The starting design was a 94-residue minibinder that laid its β-strands against a helix of the target, a polyketide cyclase from Microbacteriaceae, and paired one of them with a target strand.

Target sequence: MMPNETSFERLSEIQNEILSFSMEQVGDKVDKFYVQGRITDDSYGNVTSVEGNVRTVIVGGRVLDVSAVLDDTGFYENVAFVRPRITELHDILRTVQGKSPVRFRWAMDTKAGTAESDWTYYDDLSAEEKKDDFWLFSKGDNAWTAQLEAELAGE

Starting binder sequence: MVKITVPFNDPDVFKPGDTVTASAKWSPEYEMLLVTVRIDDRKFMALFAADGSLAGSSSSKVSFKADEPVKTDEPDPRGRIESVDPERLEILVE

In silico complex, binder last:
Amino acid sequence: MMPNETSFERLSEIQNEILSFSMEQVGDKVDKFYVQGRITDDSYGNVTSVEGNVRTVIVGGRVLDVSAVLDDTGFYENVAFVRPRITELHDILRTVQGKSPVRFRWAMDTKAGTAESDWTYYDDLSAEEKKDDFWLFSKGDNAWTAQLEAELAGE
Amino acid sequence: MVKITVPFNDPDVFKPGDTVTASAKWSPEYEMLLVTVRIDDRKFMALFAADGSLAGSSSSKVSFKADEPVKTDEPDPRGRIESVDPERLEILVE
């Protein structure tokens, strides 16, 4: 009867694999990085798309984009590493709890070596976000980035 | 000419009718299409899987990026912004 315990161990392993790979790519170039992405599934819960990669980074108190720290090859490599692992994570979460997040945003503090996980489920979205698939990804990230910039400026 | 809907849109950056440096380059190794858009000193990136779904993206809001030399054997292609609306940004890539 230990499939849930094994599944939760695998979820942690997947997240650590993604964060460690990303840490190898950008960890010496940034103070903090964020692995961000989106999962879209159909009404039966089958994945129809997964996107995810290192996206937002903090360098010297400034919010920058992954393009500041990865070239095209590094970007390919990060997406190719992250995406299949997010697909596996989605499948496990669907199996153990009957739903999976639609958006994830994981932070790694490269100096402290600590990570934080932020997950958004469909039912956590505002009514506006639920109406606009583009806004689930772009508008939410833009608003969050602005909030992050304001918080860093207030420090 | 290829029409691509990208996940990054900022109406303060992308204006309809603007000419931008844009490329769409297929990678047989990763089986993904890399769409890169440059305007002024900003670079935006998106990767699409073979089925056309989005696989990865840069941020659309952050305006600052470090300049890095473009390492490519191919000339920079051009694109044109077809529409900028609150829902989607479409780019024609030549």

Every statement about binding here rests on a computed score for the interface, and the structures too were predicted, not measured.

The binder's Tyr30, Met32, Leu34, Met45 and Leu47 covered a helical face formed by target Phe75, Tyr76, Val79 and Ala80. Beside this patch, the backbone of binder Ala55 and Ser57 hydrogen-bonded to target Gly52, Asn53 and Arg55, while binder Lys43 formed a salt bridge with target Asp72.

The first variant, Glu68Pro, left predicted binding about the same. Neither residue at this binder loop position held a steady contact with the target. The pose shifted and some hydrogen bonds were exchanged elsewhere, with no net benefit.

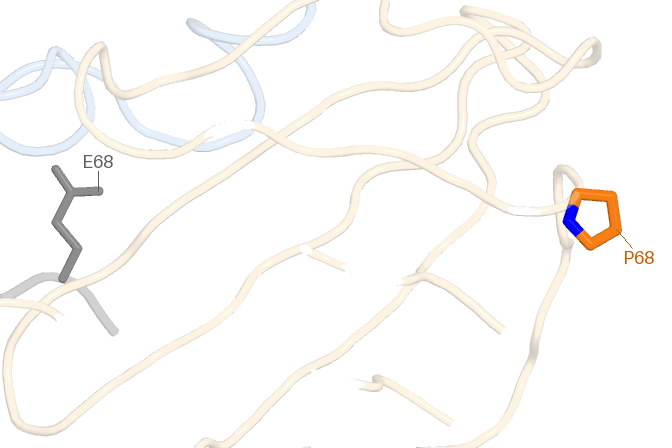
Glu68Pro, with the old binder laid onto the new pose, the old side chain gray and the new one orange; target residues, blue in these close-ups, are here too distant to be drawn. Dashes in these pictures mark polar contacts in a single prediction; some don't hold up in repeat predictions, and the text doesn't count them.

Met45Ala also made little difference to computed binding. On the binder's fourth strand, methionine had rested against target Ser67 and Phe75, and alanine kept only the Phe75 contact. The longer reach of methionine was apparently dispensable.

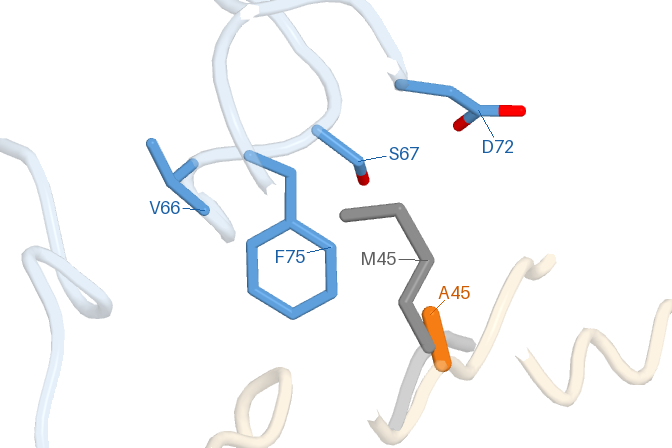
Met45Ala with target Val66, Ser67, Asp72 and Phe75.

Gly56Ala was predicted to impair binding severely. The glycine lay in the binder's fifth strand, between the two residues whose backbone bonded to the target strand, and only grazed its surroundings. Alanine pressed against target Asn53, Phe75 and Val79. Added contact need not be favorable: where two backbones approach closely, even a methyl group may be more than the space allows.

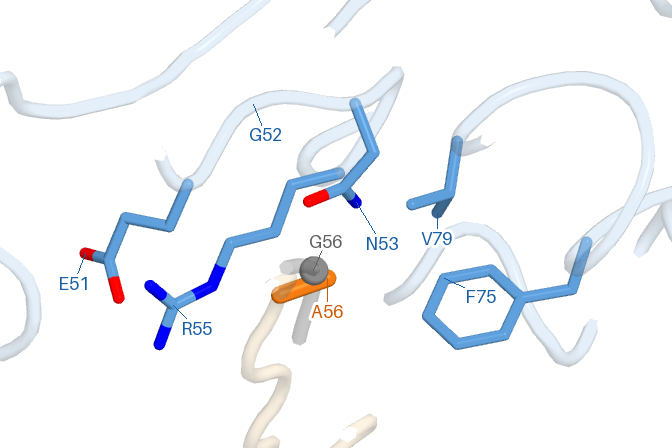
Gly56Ala among target Glu51, Gly52, Asn53, Arg55, Phe75 and Val79.

With Glu87Pro, predicted affinity was essentially unchanged. The loop glutamate had brushed target Asp132, Phe134 and Trp135, whereas proline settled against Phe134 and Ser138. Binder Arg88 also met Phe134, but this extra packing seemed to count for little.

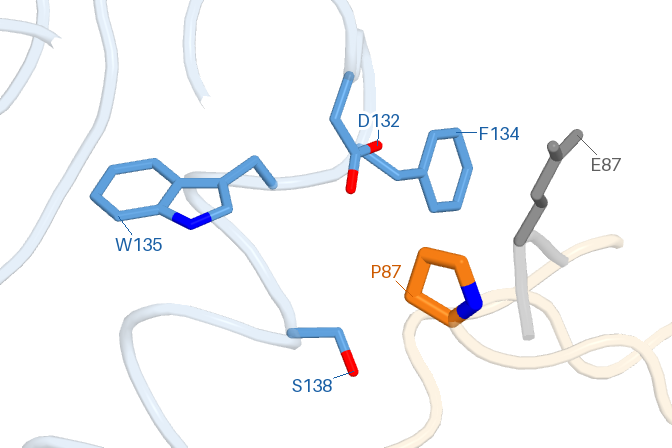
Glu87Pro near target Asp132, Phe134, Trp135 and Ser138.

Leu47Phe sent computed binding sharply down. From the fourth strand, both side chains touched target Phe75, Tyr76 and Val79, so the contact partners alone do not explain the loss. A plausible inference is that the larger, rigid ring fitted poorly where leucine already filled the space.

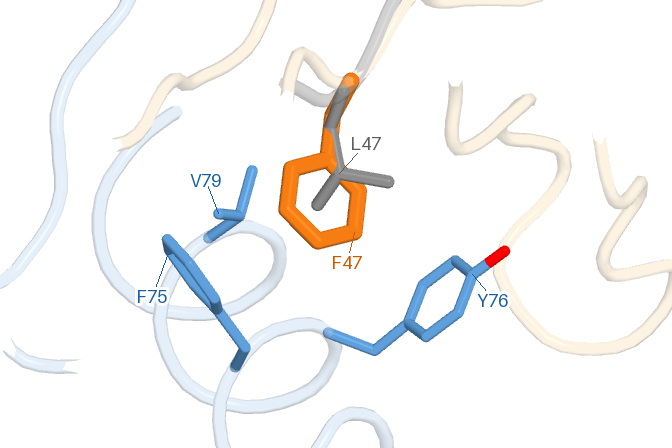
Leu47Phe against target Phe75, Tyr76 and Val79.

Ser58Lys was far inferior by the score. The loop serine had made only glancing contacts. Lysine lay along target Val66, Ser67 and Phe75, hydrogen-bonded to the backbone of Leu70 and formed a salt bridge with Asp72. However, the pose moved, and binder Met32, Leu34 and Met45 lost their packing with target Tyr76, Asp72 and Ser67, respectively. Making room for the long side chain probably cost more than its new bonds returned.

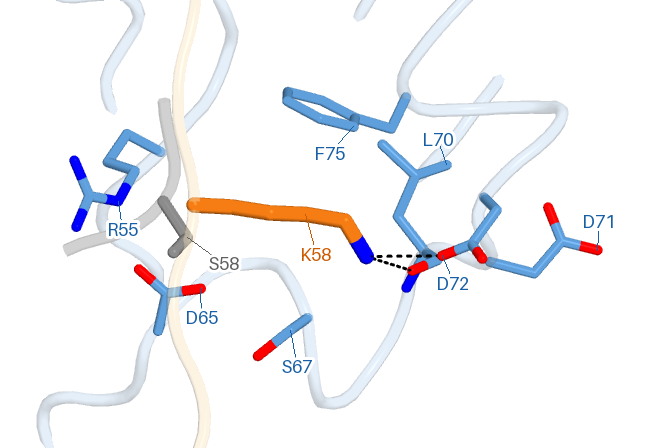
Ser58Lys with target Arg55, Asp65, Ser67, Leu70, Asp72 and Phe75.

Predicted affinity was lower for Met45Phe. The ring met target Ser67 and Phe75, as methionine had, and binder Ser57 gained hydrogen bonds to target Glu51 and Arg55. Since alanine had been tolerated here, the position seemed more sensitive to added bulk than to lost bulk.

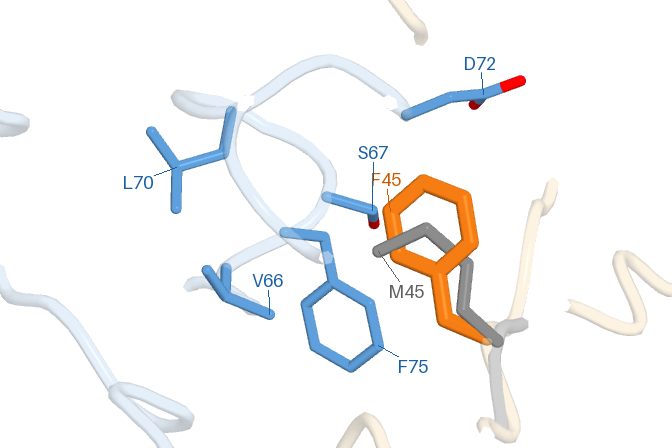
Met45Phe beside target Val66, Ser67, Leu70, Asp72 and Phe75.

Phe64Leu scored level with the starting design, still the best design so far. In the sixth strand, the binder's phenylalanine had leaned on the target's Leu64, and the smaller replacement found no lasting partner. That contact appeared to contribute little.

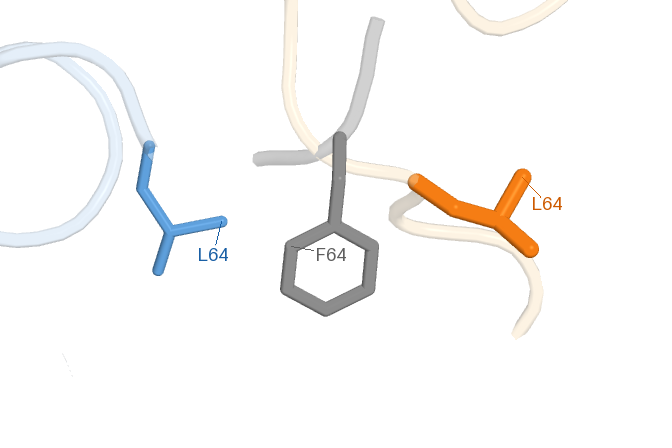
The binder change Phe64Leu next to the target's Leu64.

Asp51Tyr lowered predicted affinity greatly. The aspartate sat in a binder loop without a steady target contact, and the variant could not be placed on the target with confidence. The contacts therefore offer no explanation, although aspartate often stabilizes turns and may have supported the binder's own shape.

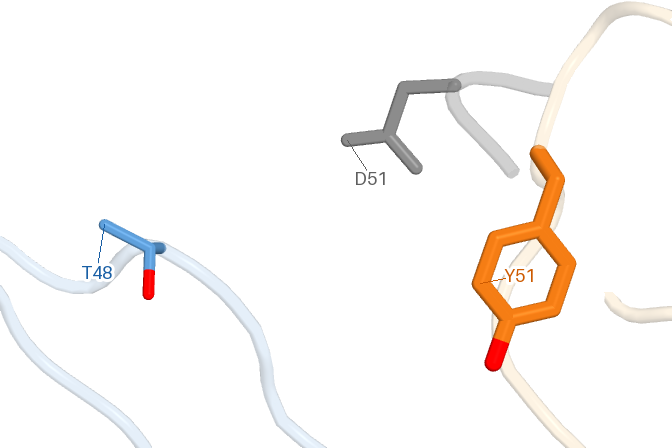
Asp51Tyr, with the variant laid onto the earlier design's pose, near target Thr48.

Computed binding held steady with Lys65Ser. Neither side chain at this sixth-strand position engaged the target consistently, so there was presumably little to lose or gain.

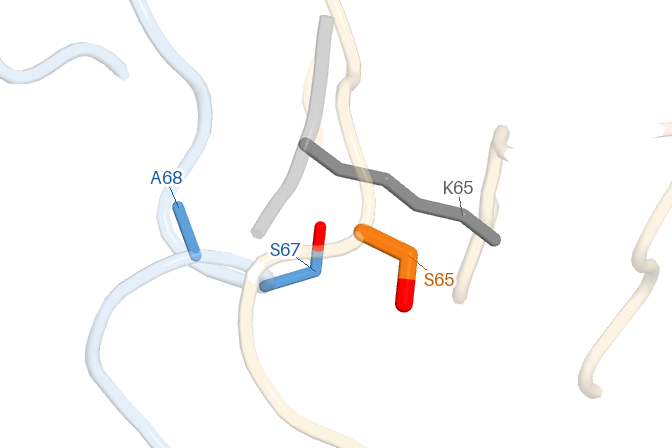
Lys65Ser with target Ser67 and Ala68.

Lys65Glu, at the same position, was likewise neutral by the score. Glutamate formed a salt bridge with target Arg62 where lysine had lacked a partner. Ion pairs at the edge of an interface often barely repay the cost of shedding water, which may explain why positive, neutral and negative side chains fared alike.

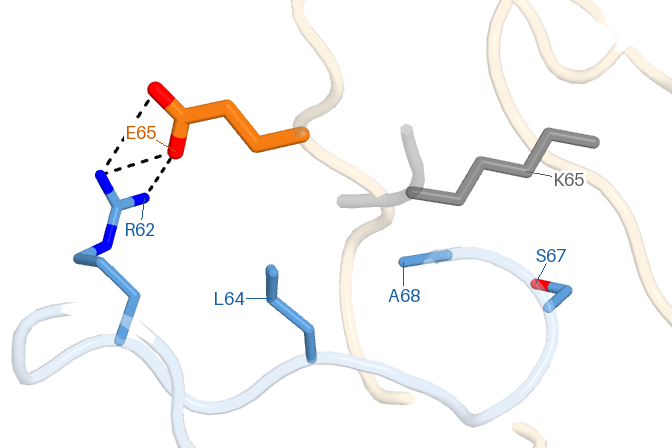
Lys65Glu with target Arg62, Leu64, Ser67 and Ala68.

Ala49Arg was predicted to improve binding and became the best design so far. On the fourth strand, alanine had scarcely reached target Arg83, whereas arginine packed against it despite their like charges. The pose shifted, bringing binder Pro7 onto target Trp135 and binder Ser58 onto target Phe75 and into a backbone hydrogen bond with target Val66, while some other loop contacts lapsed. Arginines can stack their flat guanidinium groups, so either that packing or the new seating could have outweighed the repulsion.

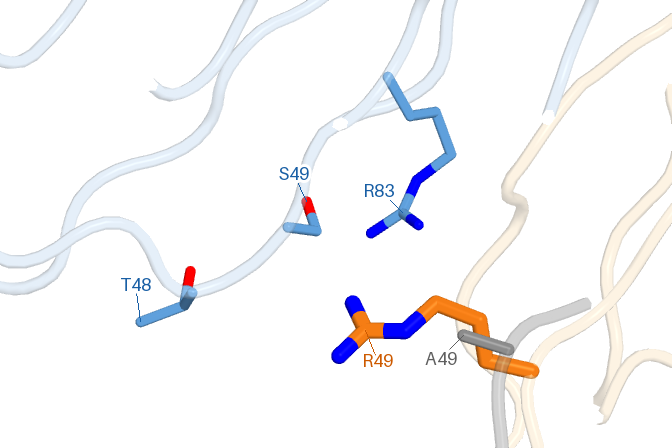
Ala49Arg near target Thr48, Ser49 and Arg83.

Added to the Arg49 design, Lys25Thr brought computed binding down and was not kept. The second-strand lysine had lightly touched target Tyr76, and threonine made a backbone hydrogen bond to it. The Pro7 and Ser58 contacts that had arrived with Arg49 disappeared and some starting contacts returned, suggesting that the binder had slipped back toward its earlier seating.

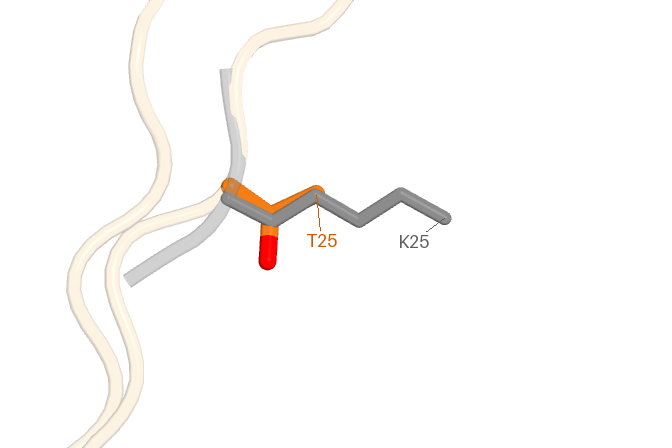
Lys25Thr, with no target residue near enough to be drawn.

Pro7Asp gave higher predicted affinity and was carried forward with Ala49Arg. Proline, in the first strand, had rested on target Trp135, but aspartate showed no consistent contact in this comparison, and the backbone bond between binder Ser58 and target Val66 was lost. These contacts do not account for the gain.

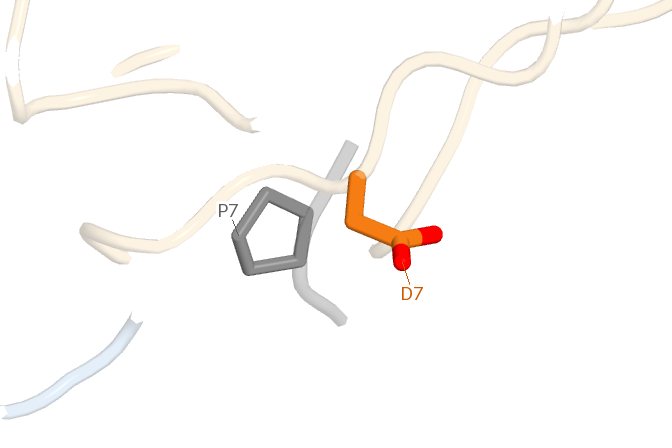
Pro7Asp, with the old binder laid onto the new pose and no target residue close enough to show.

Ser60Asn neither raised nor lowered computed binding appreciably. The loop serine already hydrogen-bonded to target Gln36 and touched Asp141. Asparagine kept both, added hydrogen bonds to target Thr56 and Thr145, and packed against Arg55. The new bonds may simply have replaced bonds to water.

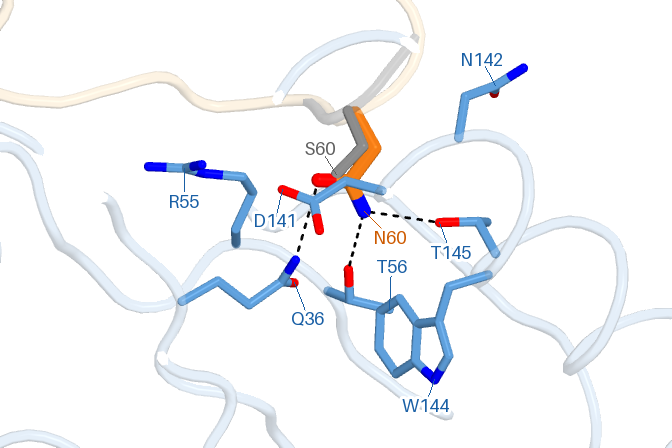
Ser60Asn among target Gln36, Arg55, Thr56, Asp141, Asn142 and Thr145.

Tyr30Asn was superior by the score and joined the two retained changes. The loop tyrosine had lain across target Tyr76 and Ala80, while asparagine touched only Tyr76 and hydrogen-bonded to it. Binder Lys25 and Leu34 lost their contacts with Tyr76, and binder Met32 lost its contact with target Val79. A compact polar partner may have suited Tyr76, with its hydroxyl group, well enough to offset those losses.

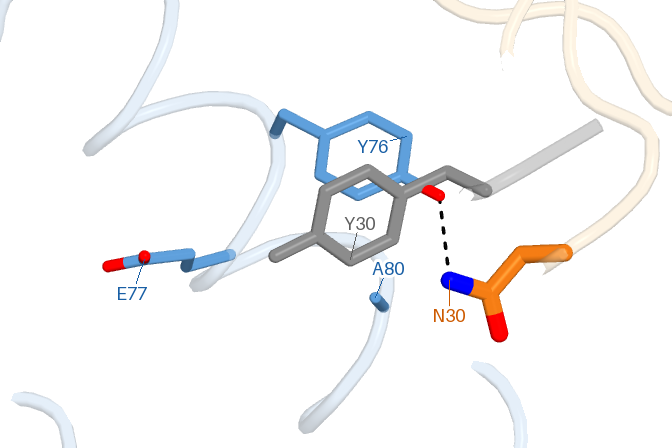
Tyr30Asn beside target Tyr76, Glu77 and Ala80.

Ser53Asn was on a par with the best design so far in predicted affinity. The loop serine had skimmed target Thr48 and Ser49, whereas asparagine bonded to the Thr48 backbone and rested against Ser49. Again, an extra polar contact brought no evident return.

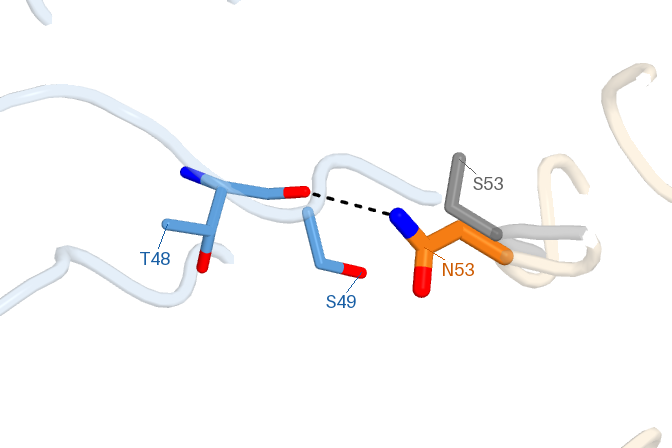
Ser53Asn with target Thr48 and Ser49.

Ser63Asn left computed binding much as it was. Both residues hydrogen-bonded from the sixth strand to target Ser138, and packing moved from target Trp135 to Phe134 and Ser138, apparently an even exchange.

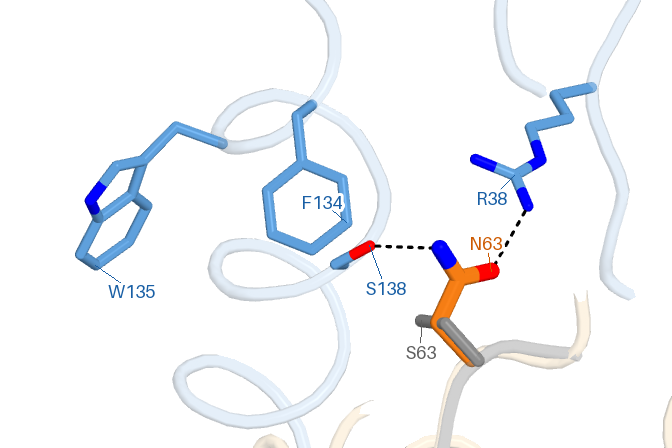
Ser63Asn near target Arg38, Phe134, Trp135 and Ser138.

The best design overall was Pro7Asp/Tyr30Asn/Ala49Arg. It was far superior to the starting design by the score, and its interface was predicted with confidence. In the final model, binder Asp7 did rest against target Trp135, although that contact had not been steady when the change was introduced.

Final binder sequence: MVKITVDFNDPDVFKPGDTVTASAKWSPENEMLLVTVRIDDRKFMALFRADGSLAGSSSSKVSFKADEPVKTDEPDPRGRIESVDPERLEILVE

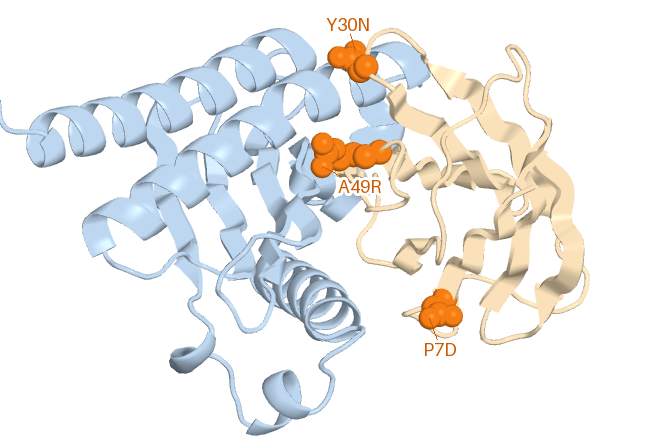
The whole final complex, with the target pale blue, the binder pale orange and the side chains changed by Pro7Asp/Tyr30Asn/Ala49Arg as orange spheres.

Against this target, the predictions favor a binder that covers the helical face around Phe75, Tyr76 and Val79 with aliphatic side chains and bonds its backbone to the strand around Gly52. In the binder, Met32, Leu34, Met45 and Leu47 supplied the cover, Ala55 and Ser57 the backbone bonds, and Lys43 a salt bridge to target Asp72, though of these only positions 45 and 47 were varied. The favored binder residues are glycine at 56, leucine at 47, methionine or alanine at 45, a small residue such as serine at 58, and the original Lys25 and Asp51. Around them, the predictions prefer asparagine at 30 to bond with target Tyr76, arginine at 49 to lie against target Arg83, and aspartate at 7, for reasons that remain unclear. Extra polar contacts from binder positions 53, 60 and 65 earned no clear predicted gain. Above all, the predictions argue against added bulk in the closely fitted center, whether a methyl group at 56, an aromatic ring at 45 or 47, or a long charged side chain at 58.